Editing an antibody against the ABM domain-containing protein from Aerococcus

Target, ABM domain-containing protein: MFVILQKITTEAEHTEDVIKKLGDREIITEQDGFVDMSVLKGEEQEDGKDVIFVIGRWENKDAWAAWEASDKRDQPNDPDKAEIVSMTAGKFDSQVILESK
Starting antibody, heavy chain (HC) then light chain (LC), each numbered sequentially: VH: EVQLVESGGGLVQPGGSLRLSCAASGFNFMLYKVNWVRQAPGKGLEWVGFIRSAEDFYTTEYSTSVKGRFTISRDNSKNTLYLQMNSLRAEDTAVYYCARTEFGGSLDFWGQGTLVTVSS VL: DIQMTQSPSSLSASVGDRVTITCRASSSINSLHWYQQKPGKAPKLLIYDTSTLQSGVPSRFSGSGSGTDYTLTISSLQPEDFATYYCQQYSYYTYTFGQGTKLEIK

Predicted structure:
């Protein structure tokens, strides 16, 4: 499994609008090898700001690479994303090391 | 109001180095891909390169004419785009613009440009 | 790399004329943008995504095309439209401008 992880900080009054707009990216669901995308909202703030993680799961690195270079990925910037205070992103190989029985 | 303001242009000798800056304001800088575009006197526009947004890991791309000599970077804490130009040549003489990428790779806002002259 | 070739390189026309400028890509592209530049000024985005007018651009400007062939049309030329026009394509890796078309008063 190949994972894209984003960490986002937002002012608290904008957090729900940012989360909603992250979900408006339905064209990604049509991409071969896309598995799912989850949003984690932190229970605690950092420096008075809400913390969000976005986890995008892909079957493999090549599926992500095809999407990354795709023209379909290009979308108009959303005014609500302008309320993001900070963002970092990372690429990860993931493996299951424990599973429920 | 979106603004982009270039600075650091000037006269430099062939083989020299120069660093340009572009101060950005009025938008969330880290979320945008930003570009350098140049225009030699009396000539057309030439894309120099860009640096991608936070979402795209701040990776860079360059035209073949400058790859290996020029380096694009950004400091998001200062809302500033940089162009480090090394091994300058006479053909690098141009007005250098910074420009913001929007939908479809369109360049919706441009700075006023800064002149770089490479001459002995 | 995709090359963009504009035609004509220069054009003389009168106020009120209909003007068409073409841009040809060396291979098929999905969309293309147009810029207007006046002497001593930065370029200004005119049309993006082939046919969508940027805010504040008069309706006499229009864009069309697909594949390798794209056009910018000015339906009734005004004095302020005398400028140089550039097309631009993009990919994930590179942007490319056409060489420009200079539109002059006849």

All structures and binding effects described here are computed; none has been measured.

1. What happens when LC Tyr92, in CDR-L3, becomes a glutamate, Y92E? The edit is predicted to be strongly damaging, and the starting antibody remains the running best. Tyr92 hydrogen-bonds to the target's Glu68 and packs against Glu68 and Ala69. The mutant has no reliable modelled placement, so its new contacts can't be read. A likely reason is charge: glutamate brings a second negative group towards Glu68 and gives up the aromatic ring.

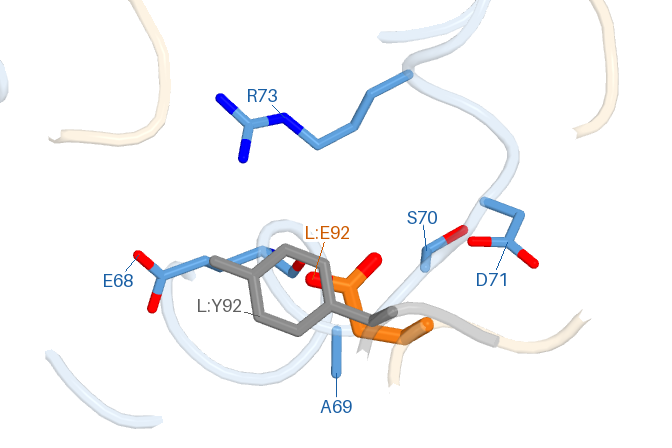
LC Y92E, with the old side chain in gray, the new one in orange and the target's Glu68, Ala69, Ser70, Asp71 and Arg73 in blue. These views use one predicted model apiece and draw its polar contacts as dashes; the discussion ignores those that don't recur across predictions.

2. Suppose the same tyrosine loses only its hydroxyl, LC Y92F, while two edits enter CDR-H1: HC N28Y and HC Y32R. Does the milder change at 92 fare better in this company? The mutant ranks far worse, and the running best is unchanged. Before the edits, HC Asn28 uses its side chain to hydrogen-bond to the backbone of the target's Ile84, HC Tyr32 has no steady contact, and LC Tyr92 holds Glu68 and Ala69. Phenylalanine can't keep the hydroxyl's hydrogen bond, but the three edits arrive together and the model is unsure of the complex, so the blame can't be divided.

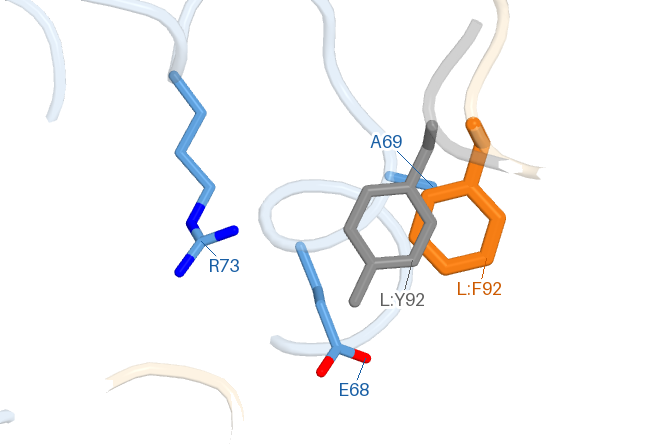
LC Y92F laid onto the earlier design's pose, with the target's Glu68, Ala69 and Arg73.

3. What does a small polar side chain do at HC position 31 in CDR-H1, where L31S replaces leucine with serine? Predicted affinity decreases sharply, so leucine stays. Leu31 packs against the target's Lys81, probably along the greasy part of that long side chain. Serine is smaller and more polar, and the loss of nonpolar cover is a plausible cause. No dependable pose shows what Ser31 touches instead.

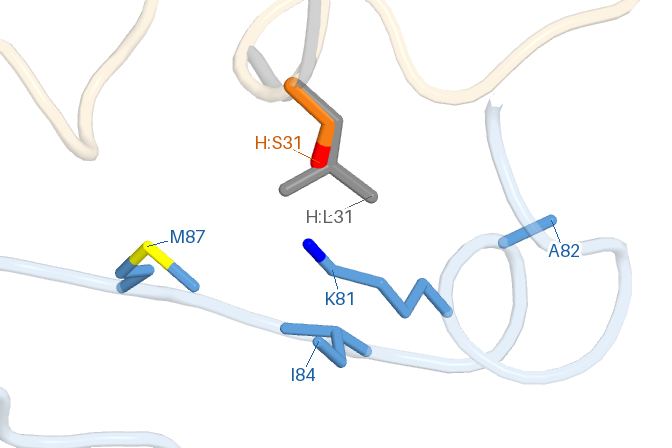
HC L31S laid onto the earlier design's pose, with the target's Lys81, Ala82, Ile84 and Met87.

4. Can the interface accept three edits at once: F57G and Y58H in CDR-H2 of HC, and Y92M in LC? The combination is predicted to be severely damaging and isn't carried forward. HC Phe57 packs against the target's Ile4, Ala89, Gly90 and Lys91; glycine has no side chain to do that. HC Tyr58 only grazes Met87, so it has less to lose. Methionine at LC 92 is nonpolar but lacks tyrosine's hydroxyl. The missing bulk at 57 may matter most, though this mutant can't prove it, and its pose is too uncertain to help.

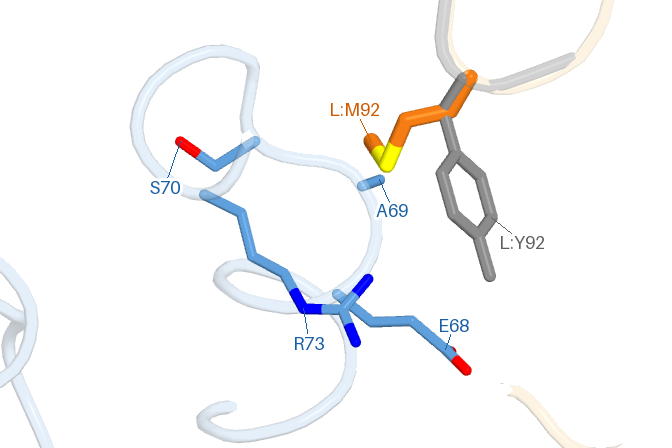
LC Y92M laid onto the earlier design's pose, with the target's Glu68, Ala69, Ser70 and Arg73.

5. What if two neighbours in CDR-H3 both become tyrosine, HC F103Y and HC G104Y? This pair is predicted to be advantageous: the mutant ranks better and becomes the running best. Tyr103 still packs against the target's Gln75 and Pro76, though it gives up Phe103's contact with Asp74. Tyr104 keeps the backbone hydrogen bond to Asp74 that Gly104 made, then adds a hydrogen bond to Gln75 and packing on Gln75 and Pro76. Nearby, HC Glu102 gains a salt bridge with Lys81. The added side chain at 104 plausibly helps, but the two edits aren't separated.

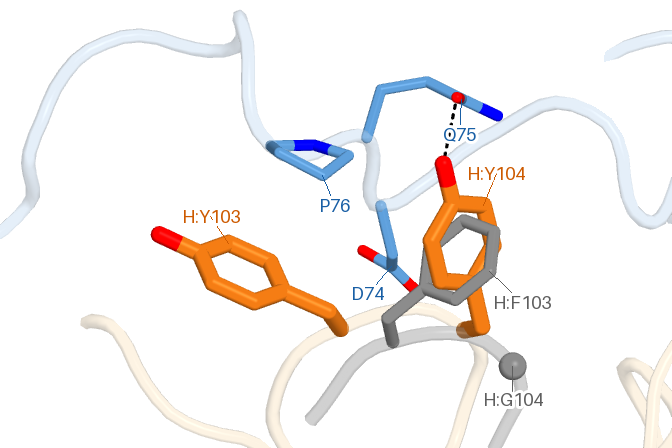
HC F103Y and HC G104Y, with the target's Asp74, Gln75 and Pro76.

6. With those tyrosines in place, how does the design take HC L31G together with LC Y92N? Badly: it ranks far worse, and the running best holds. HC Leu31 now packs against the target's Lys81, Ile84 and Met87, all of which glycine leaves uncovered. LC Tyr92 still hydrogen-bonds to Glu68 and packs on Glu68 and Ala69; asparagine is polar but has no ring. Both losses could contribute, and the modelled complex is too doubtful to weigh them.

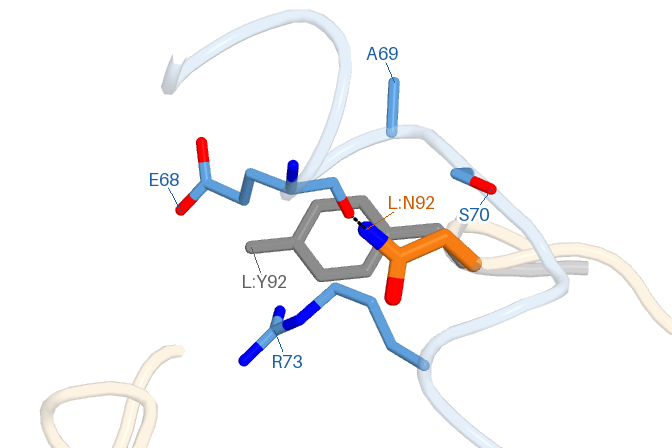
LC Y92N, with the target's Glu68, Ala69, Ser70 and Arg73.

7. Does an acid suit the new position, HC Y104D, when LC Y92F comes with it? The mutant is predicted to be strongly damaging and is set aside. Here the contacts are readable. Asp104 has no steady contact with the target, so Tyr104's links to Asp74, Gln75 and Pro76 all go. LC Phe92 keeps its packing on Glu68 and Ala69 but loses the hydrogen bond. The salt bridge from HC Glu102 to Lys81 disappears too. The larger visible loss is at 104, which makes it the likelier culprit, without settling the matter.

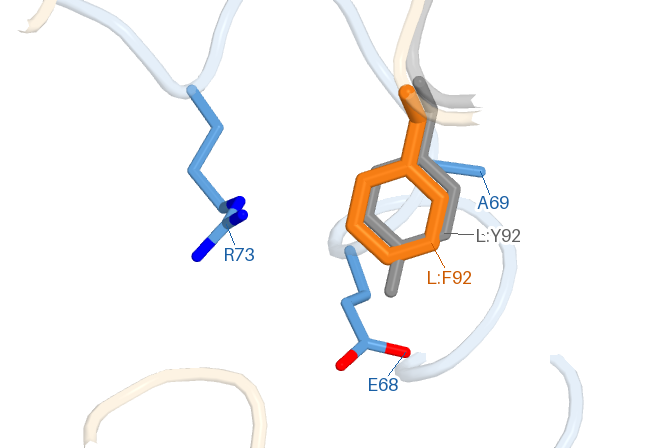
LC Y92F, with the target's Glu68, Ala69 and Arg73.

8. Would more aromatic surface help, with HC L31Y in CDR-H1 and HC Y103W in CDR-H3? Predicted affinity decreases by a large margin, and neither edit is kept. Leu31 is in contact with the target's Lys81, Ile84 and Met87, while Tyr103 packs against Gln75 and Pro76. Both replacements are bulkier, so poor fit is a possible explanation. Without a confident structure, it stays only that, and either edit could be responsible.

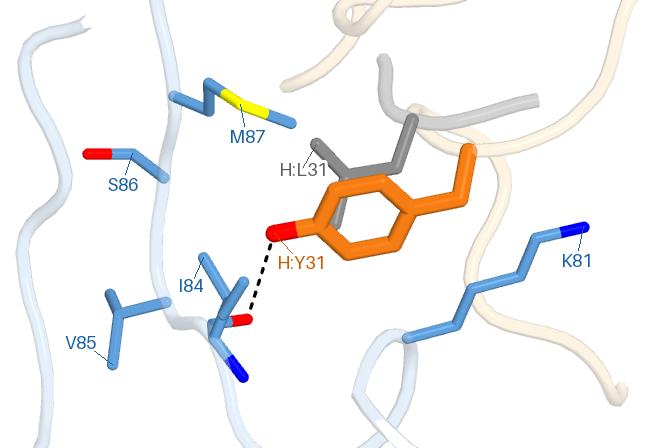
HC L31Y, with the target's Lys81, Ile84, Val85, Ser86 and Met87.

9. Three edits again: HC V34I in CDR-H1, with LC Y90F and LC Y92P in CDR-L3. Is the result better or worse? It ranks worse, though not drastically, and the running best stands. HC position 34 has no steady target contact before or after. LC Phe90 now packs on the target's Asp71, which Tyr90 hardly reached. LC Pro92 rests on Ala69 and Ser70 but gives up both the packing and the hydrogen bond at Glu68. Elsewhere HC Glu55 gains a salt bridge with Arg25, and HC Phe57 gains packing on Ile4. The lost Glu68 contacts may outweigh these gains, but the edits aren't tested singly.

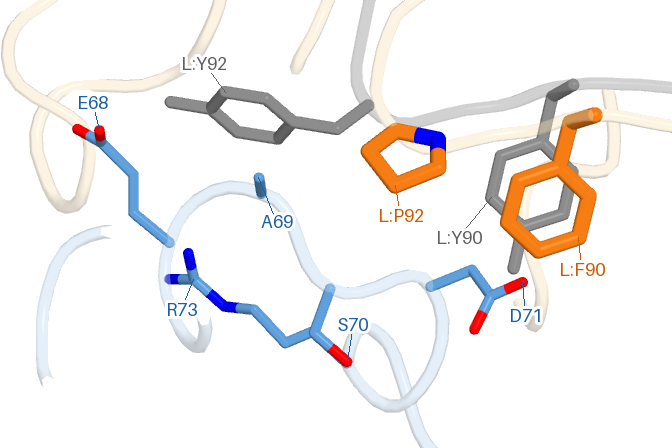
LC Y92P and LC Y90F, with the target's Glu68, Ala69, Ser70, Asp71 and Arg73.

10. What follows from HC R52K in CDR-H2, alongside HC T101V and HC E102R in CDR-H3? The trio is predicted to be advantageous, ranks better, and is carried forward as the running best. Lys52 forms a salt bridge with the target's Glu68, where Arg52 had no steady contact. HC Lys33, itself unedited, gains one with Asp74. These opposite-charge pairs are a reasonable explanation. Not everything improves: Arg102 swaps a salt bridge with Lys81 for a like charge nearby, HC Glu55 now sits near Asp74, and LC Tyr92 lets go of Glu68. Val101 touches nothing steadily, and no single edit earns the credit.

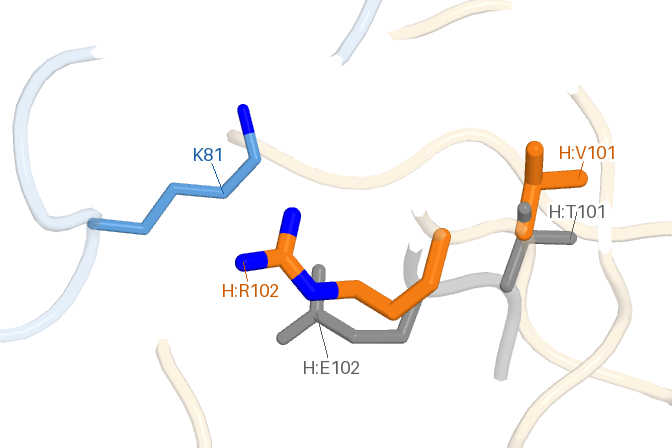
HC E102R and HC T101V, with the target's Lys81.

11. How do HC A54K and HC F57Y in CDR-H2 combine with HC Y104I in CDR-H3? The mutant ranks far worse and is dropped. The running best has Ala54 packed on the target's Met87, and Phe57 packed on Ile4, Trp64, Ala89, Gly90 and Lys91. Tyr104 pairs with Asp74 through the backbone and covers Gln75 and Pro76. Lysine puts a charge beside nonpolar Met87, and tyrosine adds a polar group at a largely nonpolar patch. Either might hurt, but there is no trustworthy pose to decide between them.

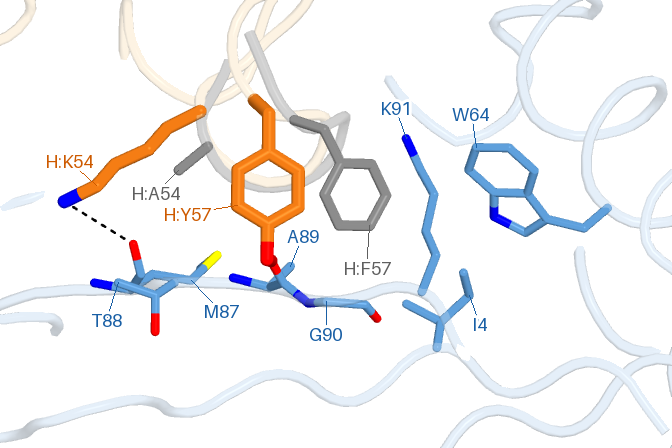
HC F57Y and HC A54K, with the target's Ile4, Trp64, Met87, Thr88, Ala89, Gly90 and Lys91.

12. Now a single edit in CDR-L3: LC Y93V. Can a compact nonpolar residue stand in for this tyrosine? It is predicted to be damaging, to a moderate degree, so tyrosine remains. Tyr93 hydrogen-bonds to the target's Glu68 and packs on Glu68 and Ala69; Val93 packs on Ala69 alone. Its neighbours suffer as well: LC Tyr90 and LC Tyr92 both lose hydrogen bonds to the backbone of Ala69. That wider loosening around Ala69 probably explains the drop, even though the like-charge approach of HC Glu55 to Asp74 also goes away.

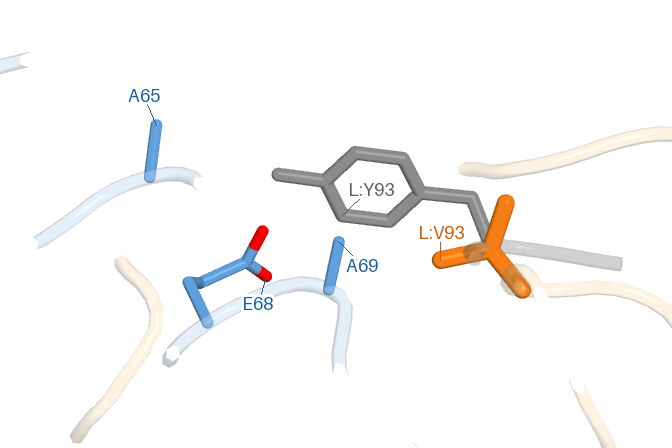
LC Y93V, with the target's Ala65, Glu68 and Ala69.

13. Could HC Y32R, HC Y103E and LC Y92T work as a set? Predicted affinity decreases greatly, and the running best is retained. LC Thr92 looks well connected, with hydrogen bonds to Ala69 and Asp71. But HC Arg32 loses Tyr32's packing on the target's Lys81, a residue of the same charge, and HC Glu103 keeps Pro76 while losing Gln75. The whole pose shifts, breaking the salt bridges from HC Lys52 to Glu68 and from HC Glu55 to Arg73. Those lost charge pairs plausibly outweigh the gains at 92, whichever edit sets off the shift.

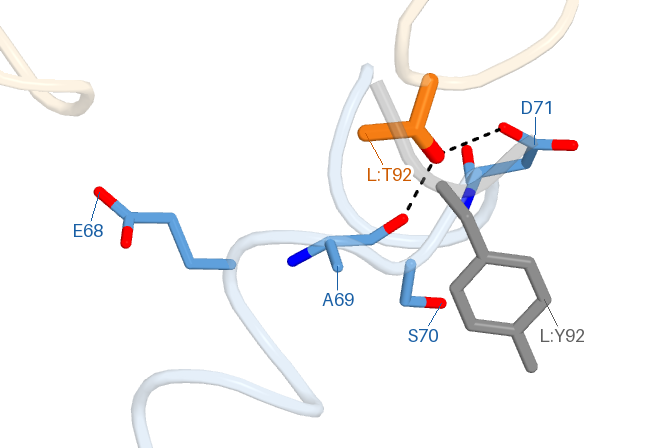
LC Y92T, with the target's Glu68, Ala69, Ser70 and Asp71.

14. If valine is too little at LC 93, what about a larger ring, LC Y93W? This edit is predicted to be tolerated: it ranks about level with the running best, which therefore stays as it is. Trp93 keeps the packing on the target's Glu68 and Ala69 but not the hydrogen bond to Glu68. HC Leu31 picks up packing on Met87. Retained aromatic contact may compensate for the missing hydrogen bond.

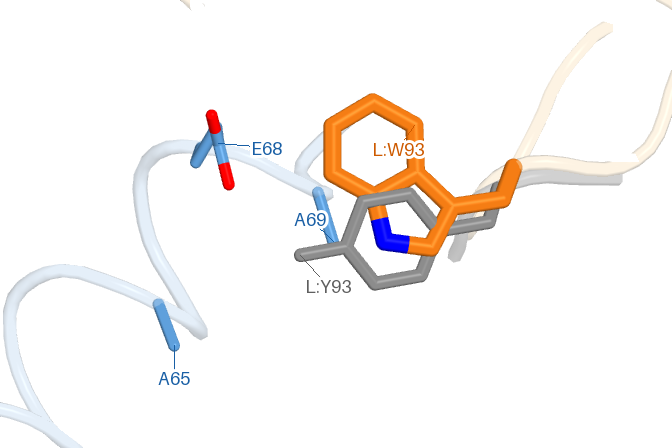
LC Y93W, with the target's Ala65, Glu68 and Ala69.

15. Is another ring enough at HC 104, where Y104H puts histidine in place of tyrosine? No: this lone edit ranks far worse, and tyrosine stays. His104 uses its side chain to hydrogen-bond to the backbone of the target's Asp74, but the backbone-to-backbone bond is gone and packing shrinks to Pro76, without Gln75. Farther away, HC Lys52 loses its salt bridge with Glu68. Histidine's smaller, more polar ring is probably a poorer cover for this patch.

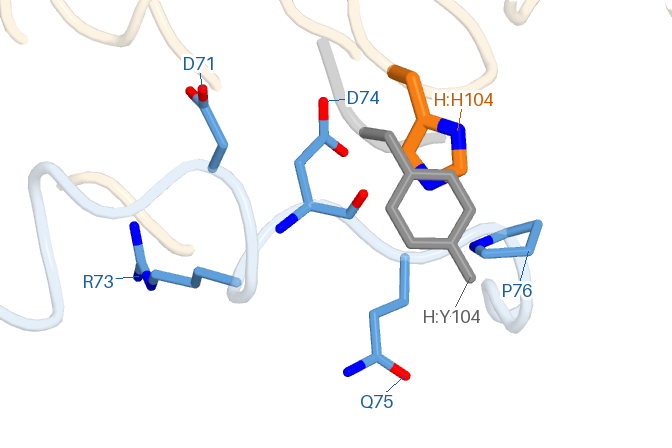
HC Y104H, with the target's Asp71, Arg73, Asp74, Gln75 and Pro76.

16. What do three changes of charge do together: HC D56N in CDR-H2, HC R102D in CDR-H3 and LC Y90K in CDR-L3? They are predicted to be highly damaging as a group, and none is adopted. HC Asp56 forms a salt bridge with the target's Arg73, although it also lies close to Glu68; neutral asparagine can't keep that charge pair. HC Arg102 sits near Lys81, so an acid there looks reasonable on charge alone. LC Tyr90 hydrogen-bonds to the backbone of Ala69 and packs on Ala69 and Asp71. Losing the Arg73 pair is one plausible cause, but the mutant's pose is too unsure to confirm it.

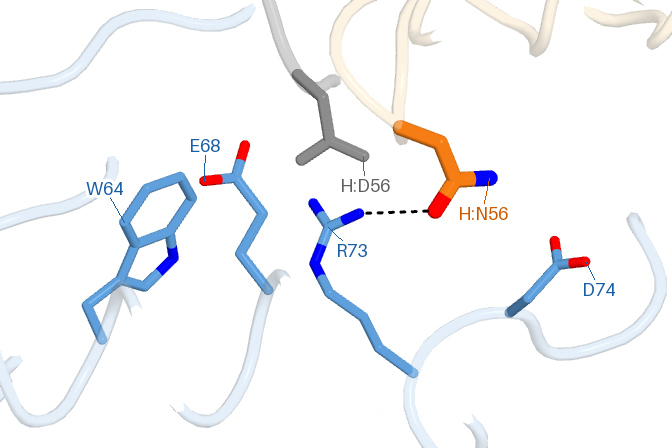
HC D56N, with the target's Trp64, Glu68, Arg73 and Asp74.

17. One more residue for LC 93: does a small polar one, LC Y93N, suit the place? It is predicted to be advantageous; the mutant ranks better and replaces the running best. Asn93 drops both the hydrogen bond and the packing at the target's Glu68. In return it forms a backbone-to-backbone hydrogen bond with Ala69 and still packs there. The firmer hold on Ala69 is the likely benefit. HC Glu55 also ceases to crowd Asp74, but the same relief accompanies valine, which ranks worse, so it can't be the whole story.

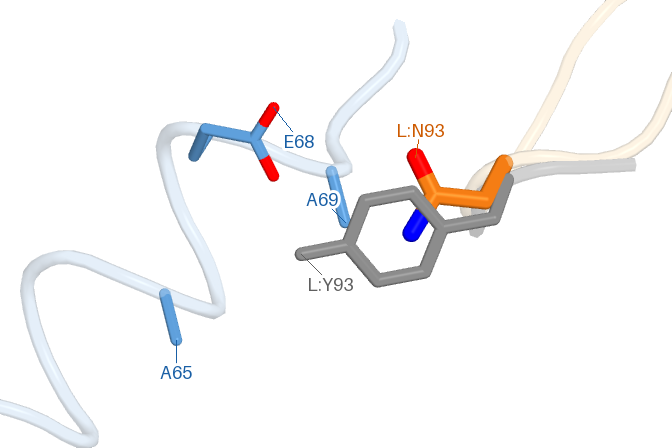
LC Y93N, with the target's Ala65, Glu68 and Ala69.

The overall best is this last mutant, which carries HC R52K, T101V, E102R, F103Y and G104Y with LC Y93N. It ranks far better than the starting antibody.

Final antibody, HC then LC: VH: EVQLVESGGGLVQPGGSLRLSCAASGFNFMLYKVNWVRQAPGKGLEWVGFIKSAEDFYTTEYSTSVKGRFTISRDNSKNTLYLQMNSLRAEDTAVYYCARVRYYGSLDFWGQGTLVTVSS VL: DIQMTQSPSSLSASVGDRVTITCRASSSINSLHWYQQKPGKAPKLLIYDTSTLQSGVPSRFSGSGSGTDYTLTISSLQPEDFATYYCQQYSYNTYTFGQGTKLEIK

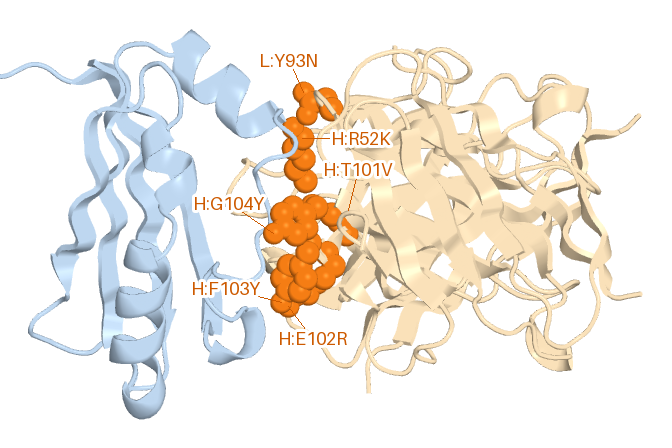
The whole final complex, with the target in pale blue, the antibody in pale orange and the side chains that differ from the start as orange spheres.

So what does this target want from a binder? The predictions favor a nonpolar side chain at HC 31, where leucine covers Lys81, Ile84 and Met87. Serine alone is strongly damaging there, and glycine and tyrosine fail in company. They also favor keeping HC Phe57 on the patch around Ile4, Trp64 and Ala89, though both replacements were tried only alongside other edits.

At HC 104, tyrosine is the clearest choice: it joins backbone pairing with Asp74 to cover over Gln75 and Pro76. Histidine alone fails, and aspartate and isoleucine fail in combinations. Tyrosine at HC 103 belongs to the same favorable pair, but its own share is unknown.

Charge should answer charge. Lysines at HC 33 and 52 face Asp74 and Glu68, while acids at HC 55 and 56 face Arg73. Arginine at HC 102, near Lys81, is an exception that came with favorable edits, not a rule to copy.

In CDR-L3, the lesson is to hold Ala69. At LC 93, asparagine is favored over tyrosine, tryptophan is about equal to tyrosine, and valine is worse. At LC 92, keep tyrosine: glutamate alone is strongly damaging, and every other replacement sits in a mutant that ranks worse, though never by itself. Above all, avoid placing an acid beside Glu68 without a compensating partner, or trimming the side chains that cover the nonpolar patches.